User: The target is a CHAT domain-containing protein from Bacteroidota: MRGFRYIKNIYCLEGNWNTNPNSNQSIKPILELLKTTCGIRYIHIKCDTKTELLKYLRQFTFKRYKNYQILYIAFHGKSNCICTGKYSTTLTEFGEVLENSLDGKIIHFGSCSTLKTTNKHIRDFLNITNADSISGYSKKIDFIDSTALDLLYFKLLQNYKHCTKAQSELLKQNPELNNNLGAIFN
The starting design is a 67-residue minibinder: QTFFRKLVKSLKKMFNEDKDEKMQLAAILEKVLKYYEKSTKDKKDKEEIKDAIEELEKLMEKVKKNQ

This is the structural model for those sequences.
């Protein structure tokens, strides 16, 4: 069976998508699809507050999660940050918590506009954390569109040893996603 | 391909749960399959993806009518 030679497991922190309390939006179903189709393992933790986010983000740095190469941050976003209710957490704060902890790993923001920020902030994050890649969106993006792109990316990550190859394949296959949705891969 | 069949099959198993969640997942999967269709060069793979999309669209219509 070709295409699944480089299994990368997912540690996912998901916030509350609801600006409307009647919405049941979640990315957890795509994690289940990846488990059943690619044989990946995942951890999914719902975080409603900044305190919970920081707690579980800090726990990701522990040795027990060394085989989880994908840190998936699925929250509402705005320029340079992710949102938990009235509080926000900046890329700089993420870098401080994750200092020297992402070697051999990637972080992906399934959030609107979080990577609408300066090249300096992105470079500083990569230098502080030692991450192989940071990715996300520089524009406001519909939940269905971003989640579809996230699923495509995570599937391609299982096909290639290096995340850069998965990223180039994703963008080659879907050039309109980069242009229309502001997908960022560094 | 095996991946495309597994995606649709997994979605069908999930349809005994929350219908709103299933419609959301089906919409996501349809976008994914359409991207693969556009980028796939092999004719047999392309037809398999088209068949999966068609099956998925029929399922989505059935769910919409029952809501």
């Amino acid at each position: 069976m070709r295409g699944f030679r480089y299994i990368k497991n997912i540690y996912c922190l998901e916030g509350n998508w609801n600006t409307n309390p009647n919405s049941n939006q979640s990315i957890k179903p795509i994690l289940e699809l990846l488990k059943t189709t690619c044989g990946i393992r995942y951890i999914h933790i719902k975080c409603d507050t900044k305190t919970e986010l920081l707690k579980y983000l800090r726990q990701f740095t522990f040795k027990r999660y060394k085989n989880y190469q994908i840190l998936y941050i699925a929250f509402h976003g705005k320029s340079n940050c992710i949102c938990t209710g009235k509080y926000s957490t900046t890329l700089t704060e993420f870098g401080e918590v994750l200092e020297n902890s992402l070697d051999g790993k990637i972080i992906h923001f399934g959030s609107c506009s979080t990577l609408k920020t300066t090249n300096k902030h992105i470079r500083d994050f990569l230098n502080i954390t030692n991450a192989d890649s940071i990715s996300g969106y520089s524009k406001k993006i519909d939940f269905i569109d971003s989640t579809a792109l996230d699923l495509l990316y995570f599937k391609l990550l299982q096909n290639y040893k290096h995340c850069t190859k998965a990223q180039s394949e994703l963008l080659k296959q879907n050039p309109e996603l980069n242009n229309n949705l502001g997908a960022i891969f560094n | 391909q095996t991946f495309f069949r597994k995606l649709v099959k997994s979605l069908k198993k999930m349809f005994n749960e929350d219908k709103d969640e299933k419609m959301q997942l089906a919409a996501i999967l349809e976008k994914v399959l359409k991207y693969y269709e556009k980028s796939t060069k092999d004719k047999k793979d392309k037809e398999e993806i088209k068949d999966a999309i068609e099956e998925l669209e029929k399922l989505m219509e059935k769910v919409k009518k029952n809501q």
How does it sit?

Advisor: It leans on the target with its first two helices. On helix 1, binder F3, K6 and L7 gather around target T37, and S10 hydrogen-bonds to target T36. On helix 2, binder L25, I28, V32 and Y35 cover a largely nonpolar stretch running from target P29 and I30 to A148 and L152. Binder K31 and K38 form salt bridges with target D145 and E176.

All structures and changes in binding here are computational predictions, with no measurement to confirm them. Each round mutates the incumbent, the best design so far, and is compared with it.

User: What does M14K+V32E do?

Advisor: Computed binding goes down, so the starting design stays. Binder M14, in the loop after helix 1, lies against target E32, while binder V32 meets target A148, L151 and L152. The variant has no reliable pose. A glutamate would be costly to bury on that nonpolar patch, though the lysine may contribute too.

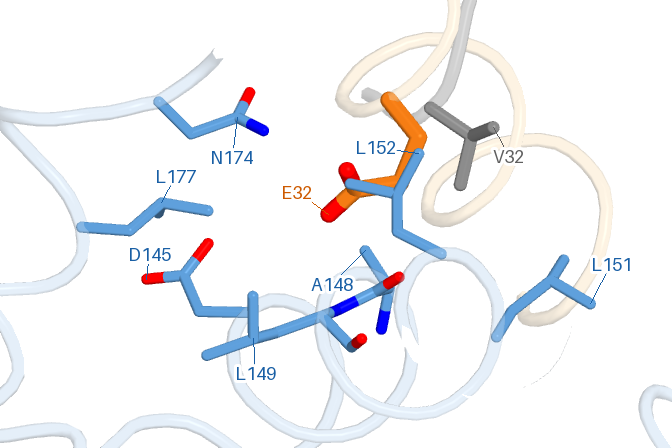
V32E, overlaid on the earlier pose near target A148, L151 and L152, with the old side chain gray, the new one orange and target residues blue. Here and below, any dashes link polar atoms that lie close in one sampled model; the text goes by what most predictions agree on, which may be fewer bonds.

User: And L25N+I28F, both on helix 2?

Advisor: That variant is predicted to bind worse and is dropped. Binder L25 rests on target P29 and L33, and I28 fits among target I30, I144, T147 and A148. Their replacements cannot be placed with confidence. Phenylalanine may be too bulky for that niche, or asparagine's amide may suit its nonpolar neighbors poorly.

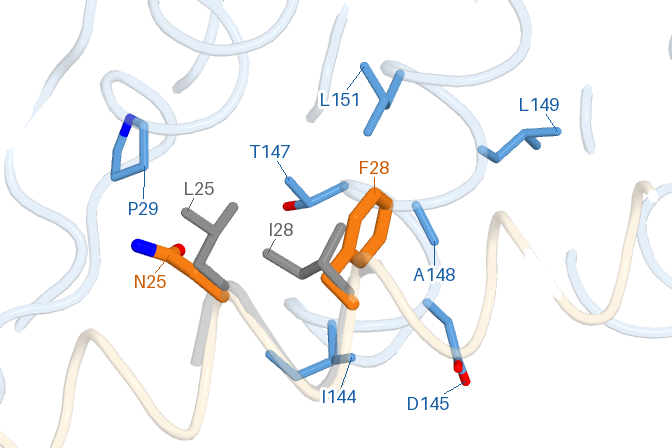
L25N+I28F, overlaid on the earlier pose near target P29, I144, T147 and A148.

User: What about L7K+S10H on helix 1?

Advisor: It is a poorer predicted binder, and the incumbent stands. Binder L7 covers target L33 and T37, with S10 bonded to T36 next door. The new arrangement is uncertain, but a charge replacing leucine and a ring replacing little serine could each disturb this close approach.

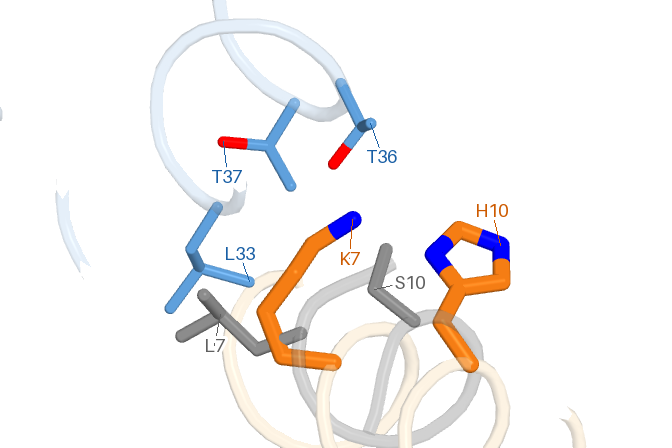
L7K+S10H beside target L33, T36 and T37.

User: How does K6F+L25K fare?

Advisor: Computed binding drops sharply, and neither mutation is kept. Binder K6 originally lies along target T37. No dependable pose emerges, so the cause is an inference: lysine at 25 would bring a charge against target P29 and L33, with no obvious partner. The phenylalanine's share is unknown.

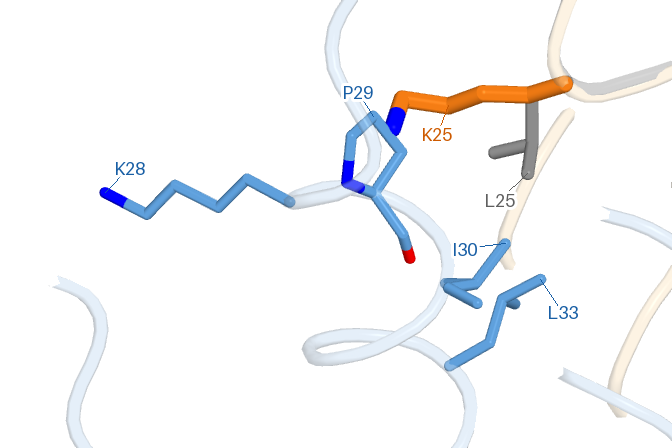
L25K, overlaid on the earlier pose near target P29, I30 and L33.

User: Next, Q1Y+Q24M?

Advisor: Predicted binding is about the same, so the incumbent remains. Binder position 1 makes no lasting contact either way. On helix 2, methionine keeps Q24's packing against target Q25 and F143, but loses I144 and the hydrogen bond to the S26 backbone. That bond appears dispensable, perhaps because extra nonpolar surface compensates.

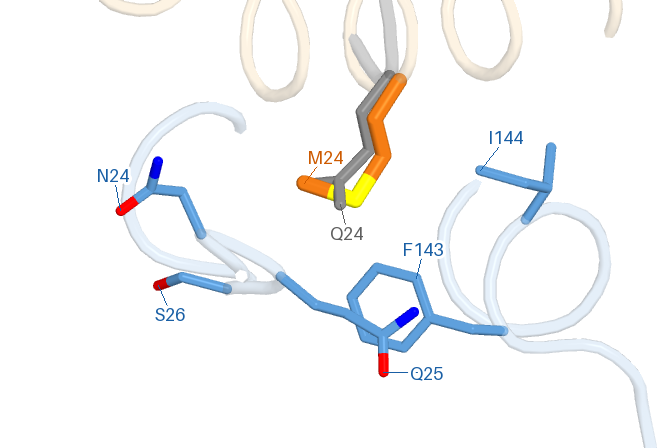
Q24M near target Q25, S26, F143 and I144.

User: What happens with F3E+Y35N?

Advisor: The result is expected to be a weaker binder and is set aside. Binder F3 nestles against target F4, T37 and K155, and Y35 against target L152, N174 and L177. Trading both rings for shorter polar groups leaves no trustworthy pose. Lost packing is the likely reason, though which ring matters more is unresolved.

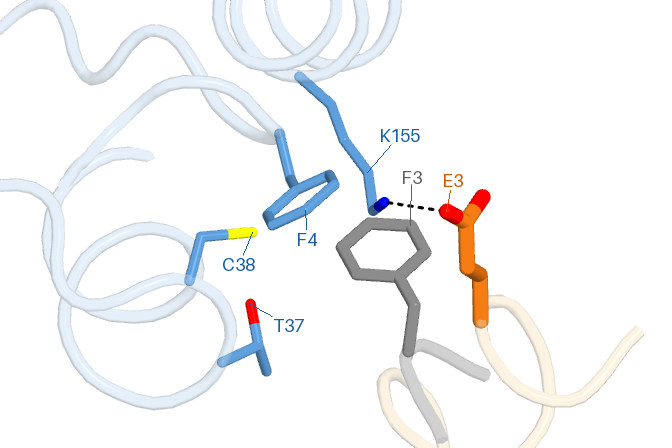
F3E near target F4, T37, C38 and K155.

User: And D18S+S39N?

Advisor: This pair is predicted to bind more weakly, so it is not adopted. Binder D18, in the loop, only grazes target N24, while S39, late in helix 2, touches target Q173. The variant's placement is unclear, and such modest contacts hardly explain the decline. Asparagine might fit less well than the smaller serine.

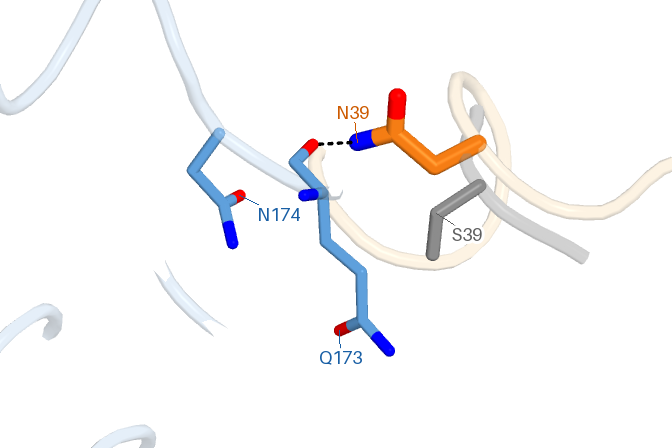
S39N beside target Q173 and N174.

User: What comes of S10A+E17F?

Advisor: Computed binding goes up, making this the new incumbent. Alanine at binder position 10 exchanges the hydrogen bond to target T36 for simple packing, and alanine generally favors helices. In the loop, E17 has no steady partner, whereas F17 lies on target P29 and E32. The ring plausibly adds buried surface while removing a negative charge near target E32, but the two mutations cannot be credited separately. Elsewhere, binder L25 gains target I30, and V32 loses target L151.

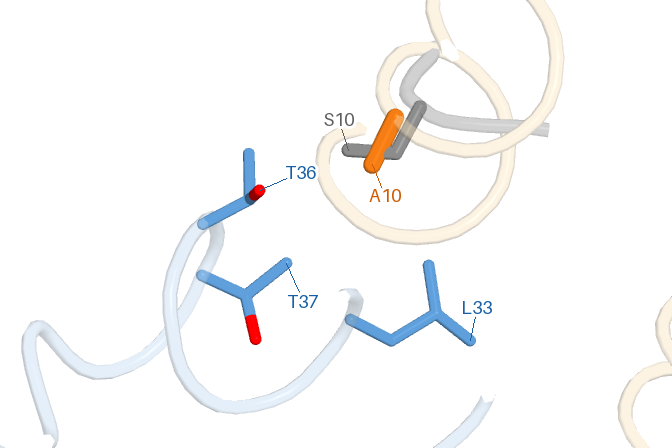
S10A near target L33, T36 and T37.

User: How about L25T+V32A?

Advisor: It is predicted to bind much more tightly, and both mutations carry forward. Binder T25 only brushes target P29, I30 and L33, which leucine packs against, while A32 keeps valine's contacts with target A148 and L152. Meanwhile binder F3 gains target L34, C38 and L151, although A10 loses target T36 and Y36 loses target L152.

Smaller side chains may let the binder settle more favorably. Given the earlier N25, K25 and E32 variants, compactness without a charge or amide seems to suit these sites, though neither mutation is isolated.

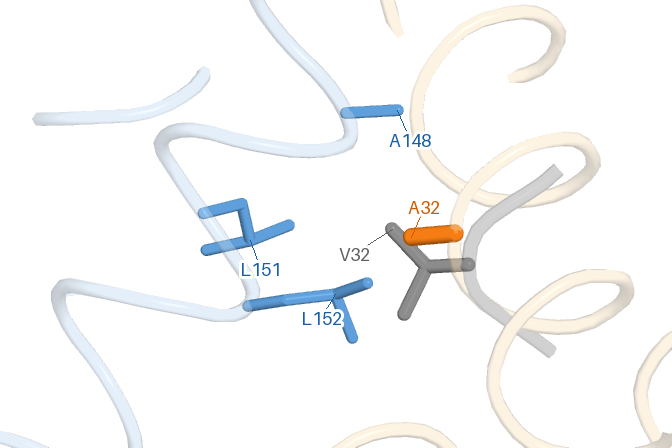
V32A near target A148, L151 and L152.

User: What does Y35F+A52L do?

Advisor: This is a better predicted binder and becomes the incumbent. By now binder Y35 contacts target L149 and L152. Phenylalanine keeps both and adds A148 and L181, suggesting that the ring sits deeper in this nonpolar patch without its hydroxyl. Position 52, on helix 3, stays clear of the target but could affect the binder's own fold. Binder F3 gives up target L151.

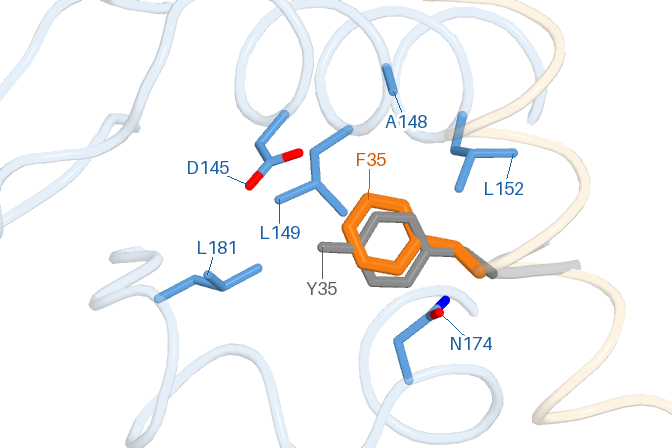
Y35F near target A148, L149, L152 and L181.

User: And T2E+S39A?

Advisor: Computed binding falls, so the incumbent holds. Binder position 2 has no regular contact before or after. In the incumbent, S39 hydrogen-bonds to the backbone of target Q173, whereas alanine merely touches that residue. The missing hydroxyl is a likely cause, and the earlier S39N result also fits a preference for serine.

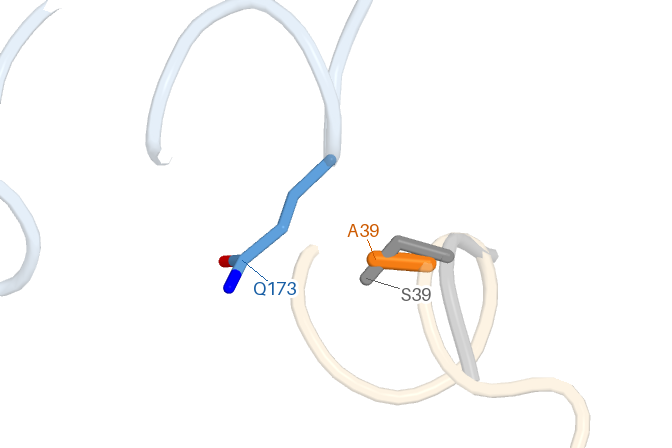
S39A beside target Q173.

User: What about Q1N+L11K?

Advisor: It is expected to be a far weaker binder and is discarded. Position 1 remains free of the target. Binder L11, on helix 1, just skims target L33, and lysine loses even that. Nearby, binder L7 loses target L151, M14 loses T36, and F17 loses target E32. These scattered losses suggest that L11 supports the helix and loop, possibly through the binder's own core.

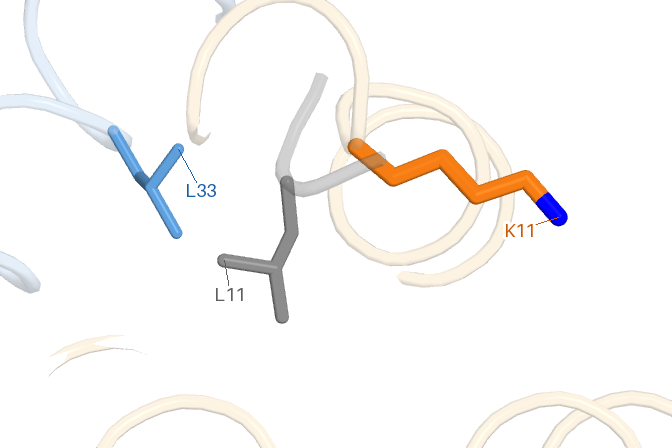
L11K near target L33.

User: How does F3Y+A27V turn out?

Advisor: The variant is predicted to bind worse, and the incumbent stays. Binder Y3 keeps target C38 and K155 but loses phenylalanine's contacts with target F4 and L34. On helix 2, valine touches target I144 just as A27 does, and binder K31 also reaches it. As with F3E, added polarity at position 3 may be unwelcome, though valine's weaker helix preference could also matter.

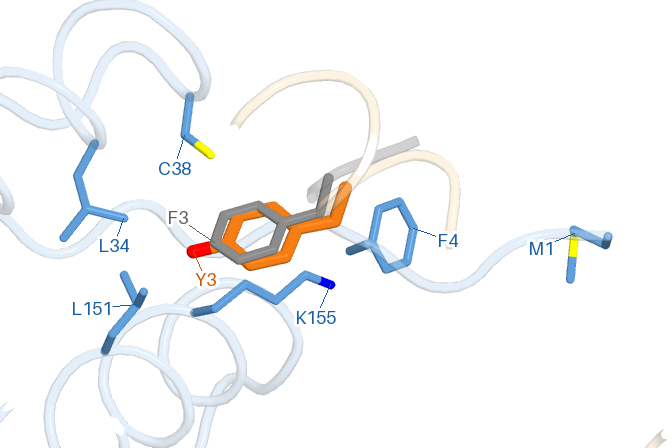
F3Y near target F4, L34, C38 and K155.

User: And Q1S+T2E?

Advisor: Computed binding is essentially unchanged, and the pair is not taken up. Neither binder position engages the target steadily, before or after. Since T2E is tolerated here, S39A becomes the likelier cause of that earlier decline. Tolerance of both tyrosine and serine at position 1 similarly points to L11K rather than Q1N.

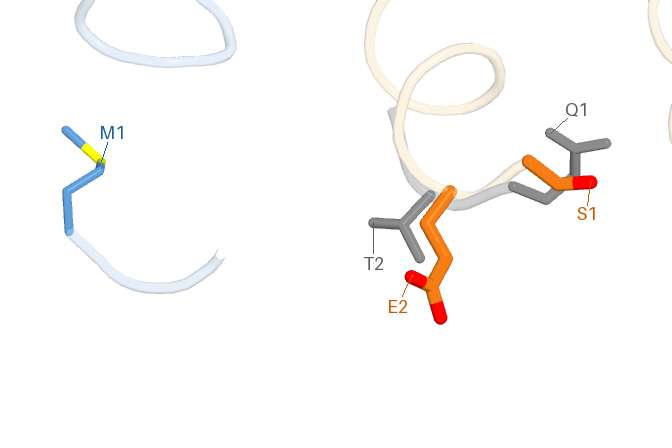
Q1S+T2E near target M1.

User: What happens with L11D+I28M?

Advisor: It is predicted to bind far more weakly and is not retained. Binder D11 does contact target L33, but a carboxylate is a poor partner for leucine. M28 keeps target I30 and T147 while losing I144 and A148, and binder T25 now rests on target P29. Both charged replacements of L11 accompany large predicted losses, suggesting that it should stay nonpolar. Flexible methionine may also fill the niche less well than branched isoleucine.

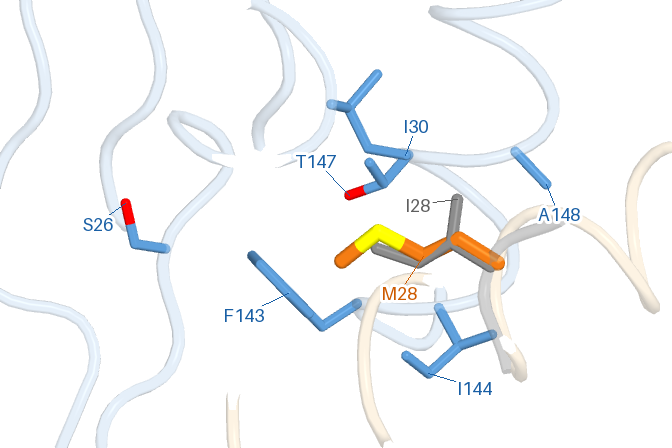
I28M near target I30, I144, T147 and A148.

User: What about K6R+A27Q?

Advisor: Predicted binding stays about level, leaving the incumbent in place. Binder R6 lies on target T37 as lysine does, and Q27 touches target I144 as alanine does. Both positions probably sit at the rim, where long polar side chains can reach water.

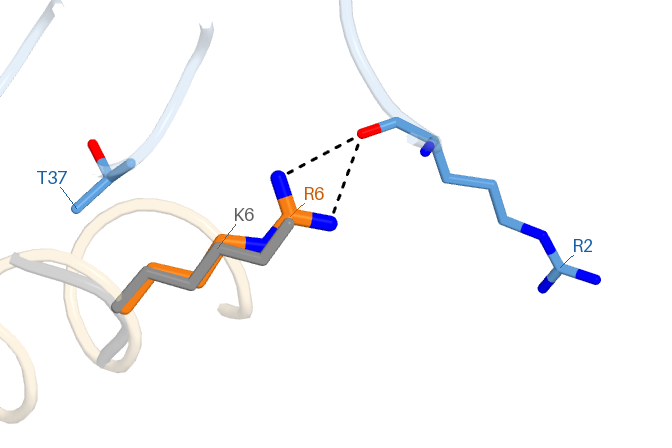
K6R near target R2 and T37.

User: Which design is best overall?

Advisor: The one carrying S10A+E17F+L25T+V32A+Y35F+A52L, which has a confidently modelled interface and is predicted to bind far better than the start: QTFFRKLVKALKKMFNFDKDEKMQTAAILEKALKFYEKSTKDKKDKEEIKDLIEELEKLMEKVKKNQ

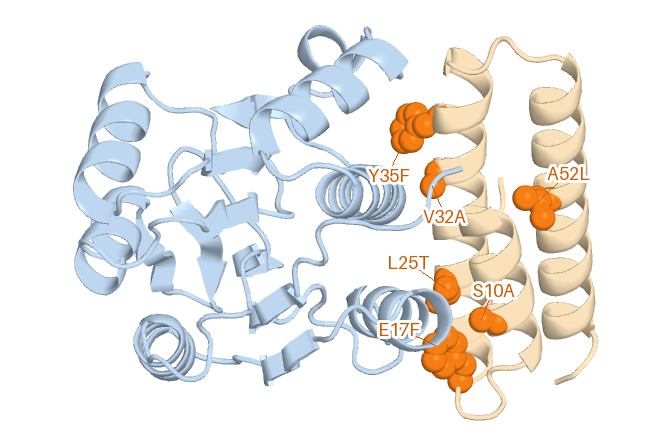
The final complex, with the target pale blue, the binder pale orange and side chains that differ from the start as orange spheres.

User: What does this target want from a binder?

Advisor: The predictions favor a nonpolar center with well-matched sizes, bearing in mind that every mutation comes paired with another. Binder F3 covers target F4, L34 and C38, with L7 on L33 and T37, and L11 probably supporting the helix. F17 covers target P29, branched I28 fits between I30 and I144, and F35 lies on L149, L152 and L181. Between these larger groups, they favor compact A10, T25 and A32.

At the edges, the best model keeps binder S39 bonded to the target Q173 backbone, plus the salt bridges from K31 and K38 to target D145 and E176, which no round tests. Positions 1 and 2 look permissive. The predictions argue against charges at binder positions 3, 7, 11, 25 and 32, hydroxyls on the rings at 3 and 35, and replacing I28 or S39.